The starting design was an 86-residue minibinder against a bacterial Fe-containing alcohol dehydrogenase-like C-terminal domain-containing protein.

Target sequence: MDAVCHLLEPYFNGPDPNTPLQDRMAEGLIRIIMDATEICIKDPEDYEARATMMWASSLALCGLTKAGVGHHHFPVHLIEHAVSVLFSVAHGAGLAALLPGWMSWRAHDHPKKPAQFGERIWGISGKDLSEKAEAGIDALRSWFDSIGCPKSLSDIGIRNEDHERLAENAMLQAEIWGISNTYSVENIKAVLAYCQS

Starting binder: GGIDFKELQKQLMRKNSLYKKLVDLLIEYGKLRVANDPKDKKLMKKIMKEIKKTSKKMKKTYRKISKTFLGFELPPDNENSPGPFN

Predicted structure:
């Protein structure tokens, strides 16, 4: 899960609309990770799928796919650390619960890369960027269900009344790390609302 | 010729190990920060020092990976993605 988030956060969040190499590298690794995951679930002892997973995950986490994308940040990771701190949820489960909602939040005002994701990863066609974006994100949610991952905060027992506390903790962490200019309690709560269900 | 895949594998495994350590350190620091117990002050300073050390090693390993894979070192990423989550 962490590898997929590391690929998608810069992909969706990077300011440069023209990053064809980085986009294709991320897309290729996402596709390979998903395919290997499905094989590993059916046969955990499949050596080739496990080896592919290890290579693809390591390359996803190494940072080469985000080289040259410009200023970017990891809001899903920031918020997930608040989830892990306050709710004792496994890191990968917390990331899975936050990622689709964050993608939808980002796509609302910046649908180009999310639509490209839907088109290239899921084969979704059409002219409306917002429709392609949301269909692609919904396909990811369905895939998370199919592999036994949470896809929303409700899946890990987090409720709407927890959002203020989560946003405040995430802001405290952002202040500790000197990245608070990028975030506010208000914009984190808006993201959490997209992640609830 | 070509890419030294044995060296690349070592570098990728090293960065992955450093990343896993960093995640654990960040979560531990966050838990201690929420608890805010004065008895933990020295431990929190130690963890913060280890966070900074681990992050520096990850950036160094990234440059080695880029040289092994691309044939040249990429510039440091910390100006474009500040914070501990790289």
């Amino acid at each position: 899960m962490d590898a997929v988030c590391h690929l998608l956060e810069p992909y969706f969040n990077g300011p440069d609309p023209n990053t064809p190499l980085q986009d294709r590298m991320a897309e290729g690794l996402i596709r390979i990770i998903m395919d290997a995951t499905e094989i590993c679930i059916k046969d955990p002892e499949d050596y080739e799928a496990r080896a592919t997973m290890m290579w693809a995950s390591s390359l996803a986490l190494c940072g080469l796919t985000k080289a040259g994308v410009g200023h970017h940040h990891f809001p899903v990771h920031l918020i997930e650390h608040a989830v892990s701190v306050l709710f004792s949820v496994a890191h990968g489960a917390g990331l899975a619960a936050l990622l689709p909602g964050w993608m939808s939040w980002r796509a609302h005002d910046h649908p180009k890369k999310p639509a490209q994701f839907g088109e290239r990863i899921w084969g979704i066609s059409g002219k409306d960027l917002s429709e392609k974006a949301e269909a692609g994100i919904d396909a990811l949610r369905s895939w998370f269900d199919s592999i036994g991952c949470p896809k929303s905060l409700s899946d890990i027992g987090i409720r709407n009344e927890d959002h203020e506390r989560l946003a405040e903790n995430a802001m405290l962490q952002a202040e500790i790390w000197g990245i608070s200019n990028t975030y506010s309690v208000e914009n984190i709560k808006a993201v959490l609302a997209y992640c609830q269900s | 010729g070509g890419i030294d895949f044995k060296e690349l594998q070592k570098q990728l495994m090293r960065k992955n190990s450093l990343y896993k350590k960093l995640v654990d350190l960040l979560i531990e620091y966050g838990k201690l920060r929420v608890a805010n117990d004065p008895k933990d002050k020295k431990l929190m300073k130690k963890i913060m020092k280890e966070i900074k050390k681990t992050s520096k090693k990850m950036k160094k390993t990234y440059r080695k990976i880029s040289k092994t894979f691309l044939g040249f070192e990429l510039p440091p990423d910390n100006e474009n993605s500040p914070g501990p989550f790289n």

The binder's first helix ran from target Trp55 past target His81 to target Ile176. Its second helix touched target Leu64 and Trp177, and its C-terminal loop rested against target Phe74 and His77. Residues below are the binder's unless marked as the target's. All structures and outcomes were computed, and none was measured in a laboratory.

## Design 1

The swaps were Lys15→Ala/Tyr19→Gln/Val34→Ile/Ile65→Lys. In the first helix, Lys15 had hydrogen-bonded to the target Leu61 backbone, Tyr19 to target Asp2 and His77, and Val34 had grazed target Val85. Ile65, in the second, had brushed target Leu64. The predicted call was sharply reduced binding, so the starting design stayed. No reliable placement emerged, leaving the cause open, although a charge beside a leucine may have been unfavorable.

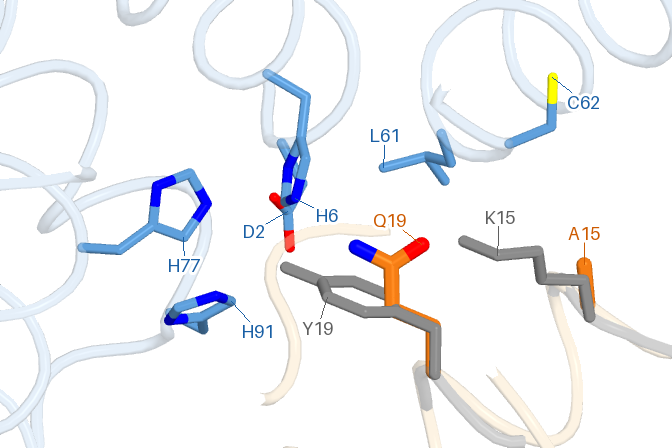
Tyr19→Gln and Lys15→Ala, overlaid on the earlier pose near target Asp2, Leu61 and His77, with old side chains gray, new ones orange and target residues blue. Throughout, dashed lines are the polar contacts of just the one model drawn; some don't hold up in repeat predictions, and the text doesn't count them.

## Design 2

Phe5→Met/Leu70→Ile changed residues that had only grazed target Trp55 and Leu64, respectively. This variant was predicted to bind about as tightly as the starting design and was not kept. Met5 packed against target Trp55 while Ile70 lost contact, suggesting small or offsetting effects.

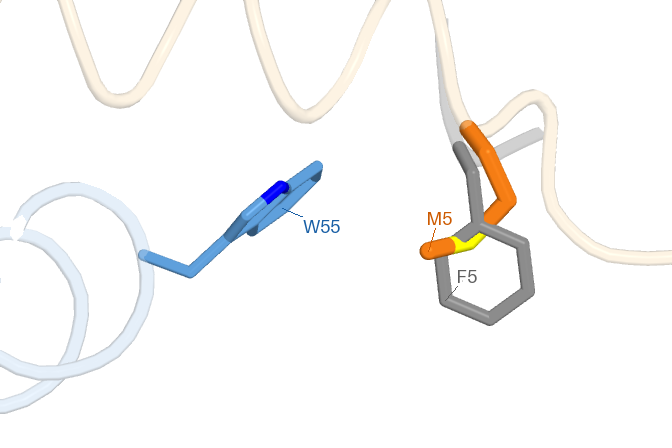
Phe5→Met beside target Trp55.

## Design 3

Lys57→Glu/Glu73→Pro/Pro75→Lys altered one second-helix and two loop residues, none in steady contact with the target. Introducing them was predicted to leave binding intact, and they were dropped. The replacements also stayed clear of the target, which probably explains the tolerance.

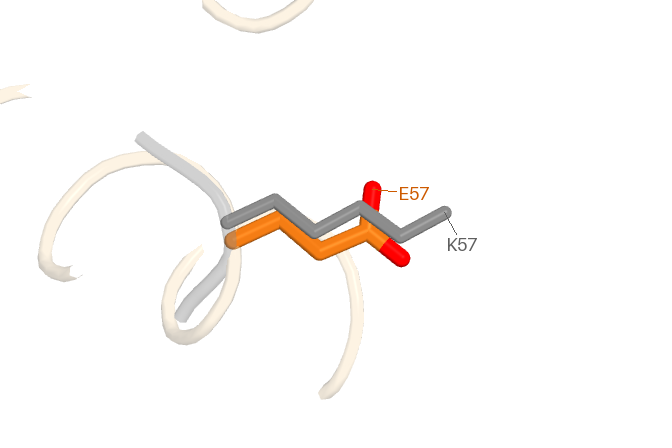
Lys57→Glu, with no target residue near enough to draw.

## Design 4

The swaps were Ile51→Leu/Tyr62→Phe/Leu70→Ile/Asn80→Gln. Ile51 had packed on target Trp177, Tyr62 on target Cys62 through Leu64, and Leu70 lightly on target Leu64. Loop residue Asn80 had made backbone hydrogen bonds with target His71 and His72. The predicted verdict was impairment, and the set was discarded. Leu51 and Phe62 preserved their contacts, but Ile70 lost its own. Gln80 traded the target His71 bond for bonds to target Gly68 and Gly70, so its extra length may have disturbed the loop.

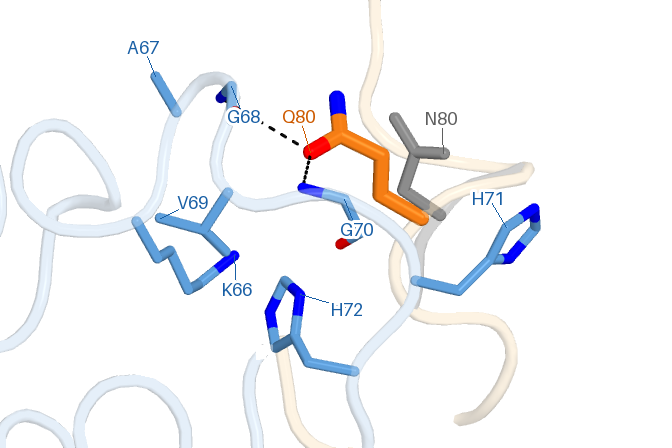
Asn80→Gln near target Gly68, Gly70, His71 and His72.

## Design 5

In Val34→Gln/Ile65→Val/Leu70→His/Phe85→Leu, the first three positions had been marginal contacts, whereas Phe85 had packed against target Phe74, His77, Leu78 and His81. For predicted binding, this was a step backward and was not adopted. The model found no dependable pose. Leucine may have filled that largely aromatic site poorly, but its effect was not isolated.

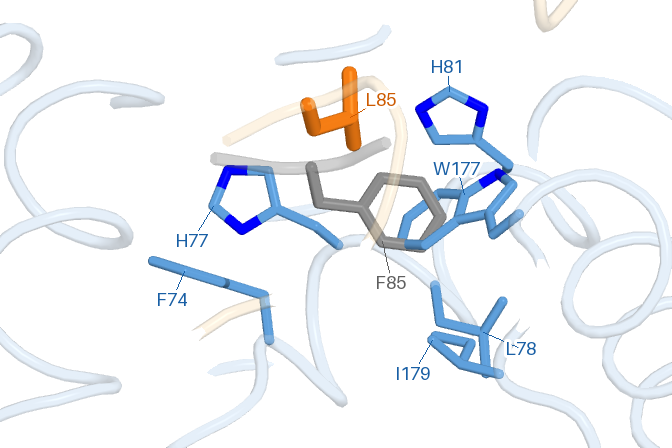
Phe85→Leu among target Phe74, His77, Leu78 and His81.

## Design 6

Next came Leu12→Ser/Ser81→Arg/Phe85→Tyr. Leu12 had packed against target Trp55, Ser58, Leu59 and Cys62, Ser81 had hydrogen-bonded to the target His72 backbone, and Phe85 had occupied the aromatic site. The computed call was reduced binding, and the starting design stood. The pose shifted, Ser12 made no lasting contact, and Arg81 approached target Lys66, while Tyr85 retained most of the ring's packing. Lost hydrophobic contact and charge repulsion were both plausible causes.

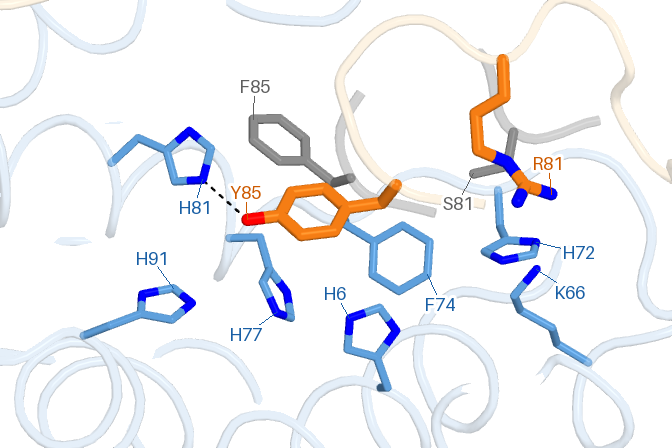
Phe85→Tyr and Ser81→Arg near target Lys66, His72, Phe74 and His77.

## Design 7

The swaps were Val23→Gly/Arg33→Lys/Val34→Glu/Glu79→Asp. Val23 had packed on target His91 and Arg33 on target Leu172 and Ile176, while Val34 and Glu79 had skimmed target Val85 and His71, respectively. The variant was expected to bind less tightly than the starting design and was set aside. It had no credible pose to interpret, though glycine generally removes packing and destabilizes helices.

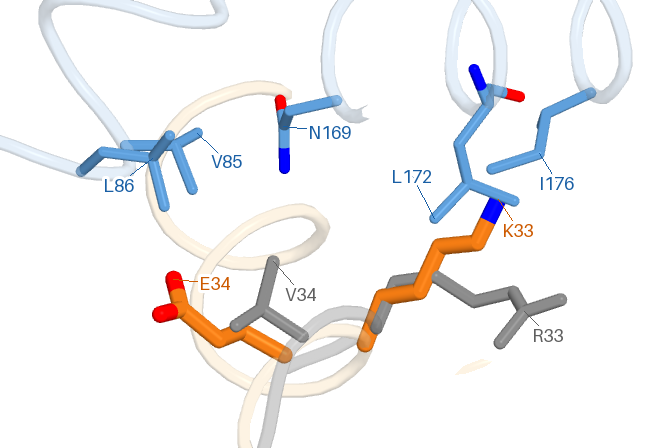
Arg33→Lys and Val34→Glu, overlaid on the earlier pose near target Val85, Leu172 and Ile176.

## Design 8

Lys31→Phe/Asn86→Gln replaced a first-helix residue lying against target Val85 and the terminal residue, which had hydrogen-bonded to target Lys66. Introducing the pair was predicted to lower binding, so it was rejected. The complex was too uncertain for contacts to explain the loss.

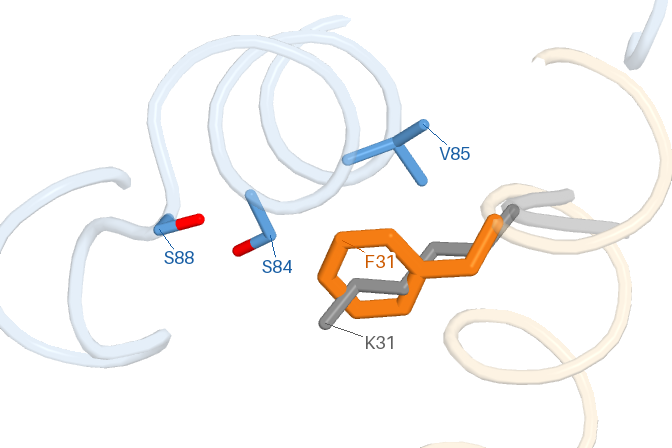
Lys31→Phe near target Ser84, Val85 and Ser88.

## Design 9

In Asn16→Thr/Pro82→Leu, first-helix Asn16 had just reached target Leu61, and loop residue Pro82 had packed on target His71 and Ile179. The predicted verdict was improvement, making this the best design so far. Thr16 lightly touched target Ser58 and Leu61, while Leu82 and Ser81 hydrogen-bonded to the target Trp177 backbone. Replacing proline frees a backbone NH, which may have helped the loop attach there, although neither swap was tested separately.

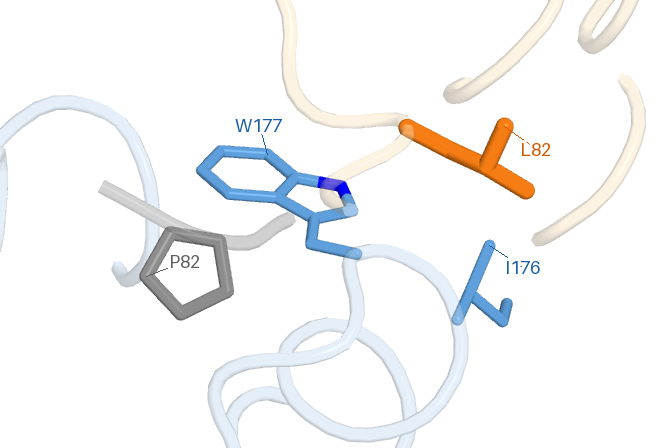
Pro82→Leu near target Ile176 and Trp177, with the old binder overlaid on the new pose.

## Design 10

The swaps were Thr16→Tyr/Val23→His/Ile51→Leu/Gly83→Phe. Thr16 had grazed target Ser58 and Leu61, Val23 had packed on target His81 and His91, Ile51 was by now out of contact, and Gly83 had brushed target Trp177. Predicted binding showed neither gain nor loss, so Design 9 was retained. Tyr16 packed on target Leu61, His23 hydrogen-bonded to target His91, and Phe83 reached target Phe74 and Ile179. Why these additions brought no benefit was unclear.

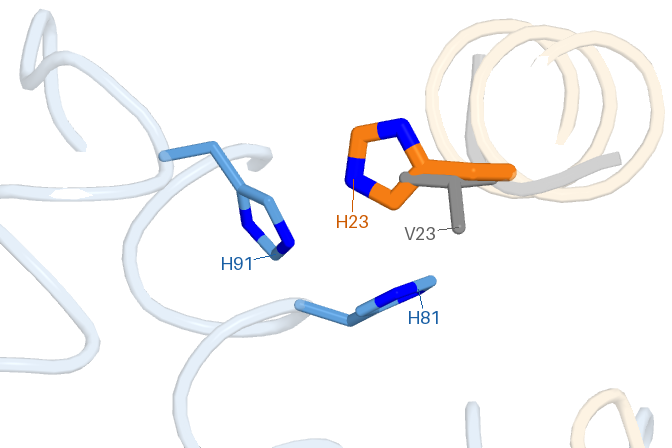
Val23→His beside target His81 and His91.

## Design 11

Leu26→Glu/Ser81→Asn/Gly83→Ser centered on target Trp177. First-helix Leu26 had packed against it and target His81, Ser81 had bonded to its backbone, and Gly83 had grazed it. The predicted call was enhanced binding, and this became the best design so far. Glu26 hydrogen-bonded to target Gln173 and Trp177, while Asn81 and Ser83 packed on that tryptophan. Both target side chains can donate hydrogen bonds, which likely suited an acceptor at position 26.

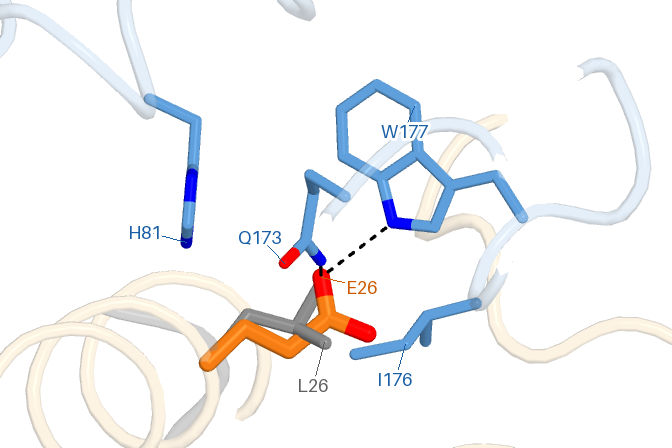
Leu26→Glu near target His81, Gln173 and Trp177.

## Design 12

The swaps were Thr16→Arg/Glu26→Leu/Arg33→Met. Thr16 had by now been hydrogen-bonding to target Ser58, Glu26 to target Gln173 and Trp177, and Arg33 had packed on target Leu172. The variant was predicted to bind far less tightly than Design 11, which stayed. Arg16 bonded to target Ser57 and Ser58, Met33 packed on target Ile176, and Leu26 resumed its earlier packing. Losing the hydrogen bonds at position 26 probably contributed.

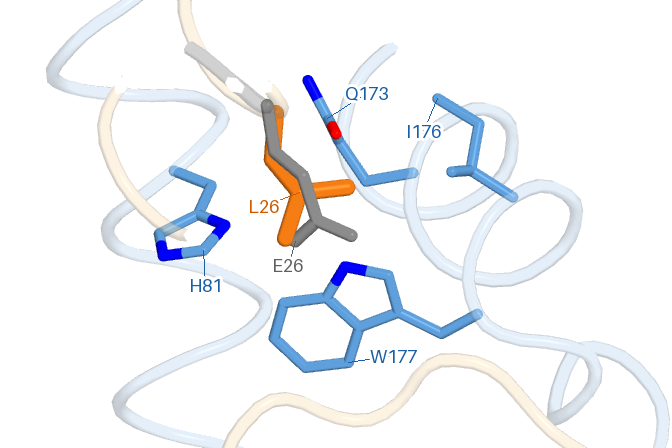
Glu26→Leu near target His81, Gln173 and Trp177.

## Design 13

Lys15→Met/Glu26→Asp/Gly30→Pro fell within the first helix. Lys15 had bonded to the backbone of target Leu61 and Cys62, Glu26 to target Gln173 and Trp177, and Gly30 had skimmed target His81 and Val85. Introducing these was predicted to lower binding greatly, and none was kept. No trustworthy pose resulted. Proline breaks helical hydrogen bonding and was the likeliest cause, leaving Asp26 hard to judge.

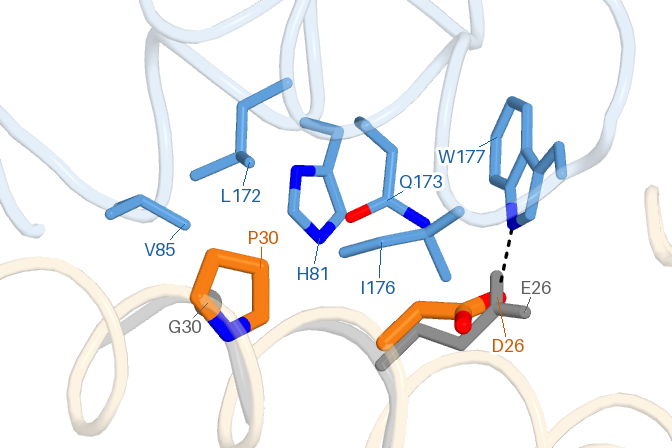
Glu26→Asp and Gly30→Pro near target His81, Val85, Gln173 and Trp177.

## Design 14

In Phe5→Tyr/Leu12→Thr/Ile27→Lys, Phe5 had brushed target Trp55, Leu12 had covered the patch around target Trp55 and Leu59, and Ile27 had packed on target Ser84. The computed verdict was severe impairment, so Design 11 remained. The binder shifted, with Tyr5 packing on target Met54 and Trp55 and Lys27 bonding to target Ser88. Thr12 lost contact, as Ser12 had, suggesting that small polar residues could not anchor this end of the helix.

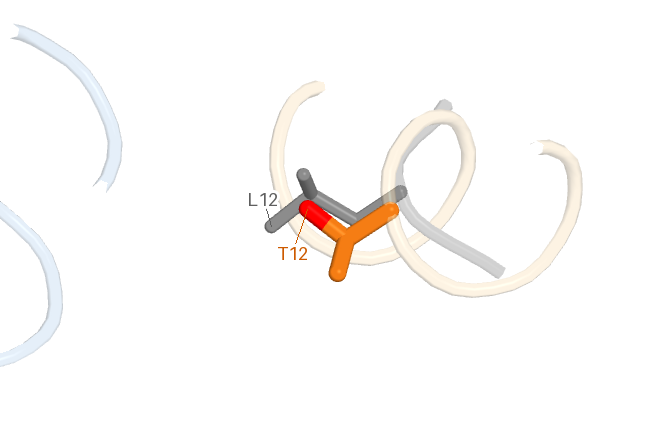
Leu12→Thr, with the old binder overlaid on the new pose and no target residue close enough to show.

## Design 15

The swaps were Lys15→Ser/Tyr19→Ile/Glu26→Asn/Leu70→Phe. Lys15 had bonded to the backbone of target Leu61 and Cys62, and Tyr19 had bonded to target Asp2 and packed on target His6 and Leu61. Glu26 had bonded to target Gln173 and Trp177, and Leu70 had grazed target Leu64. In predicted binding, this was an improvement over Design 11 and was carried forward. Asn26 kept both hydrogen bonds and added packing on target Trp177, so a charge appeared unnecessary there. Ile19 packed on target Leu61 and Phe70 on target Leu64, while Ser15 hardly made contact. Better packing may have outweighed the lost polar bonds, but no single swap could be credited.

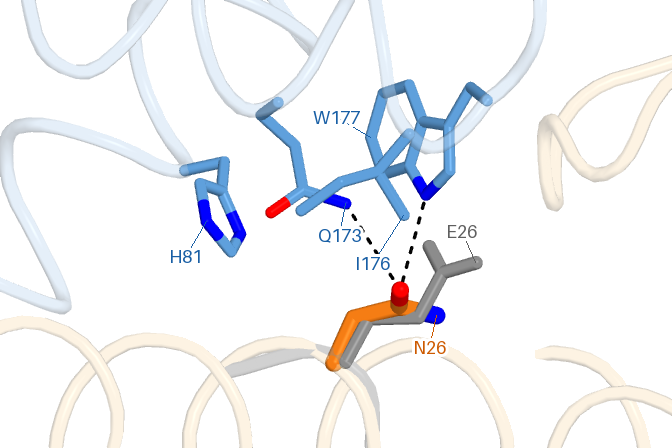
Glu26→Asn near target Gln173, Ile176 and Trp177.

## The resulting binder

Design 15 was the best overall, with a confidently modelled interface and far better predicted binding than the start. It carried Lys15→Ser/Asn16→Thr/Tyr19→Ile/Leu26→Asn/Leu70→Phe/Ser81→Asn/Pro82→Leu/Gly83→Ser.

Final binder: GGIDFKELQKQLMRSTSLIKKLVDLNIEYGKLRVANDPKDKKLMKKIMKEIKKTSKKMKKTYRKISKTFFGFELPPDNENNLSPFN

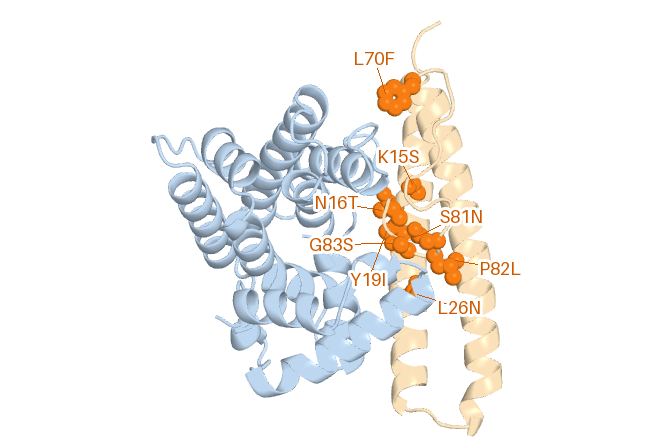
The whole final complex, with the target pale blue, the binder pale orange and side chains differing from the start as orange spheres.

## What the target favored

Because swaps came in groups, these preferences are inferences. Along the first helix, the predictions favored hydrophobic Leu12 against target Trp55 and Leu59, Thr16 bonding to target Ser58, and Ile19 on target Leu61. Position 26 suited a hydrogen-bond acceptor, Asn or Glu, facing target Gln173 and Trp177. In the second helix, nonpolar Ile65, Phe69 and Phe70 covered target Leu64. The loop fared best with a free backbone NH at position 82 beside target Trp177, and with aromatic Phe85 against target Phe74 and His77.

The predictions argued against small polar residues at position 12, a return to leucine at 26, new glycine or proline within the first helix, and positive charge near target Lys66.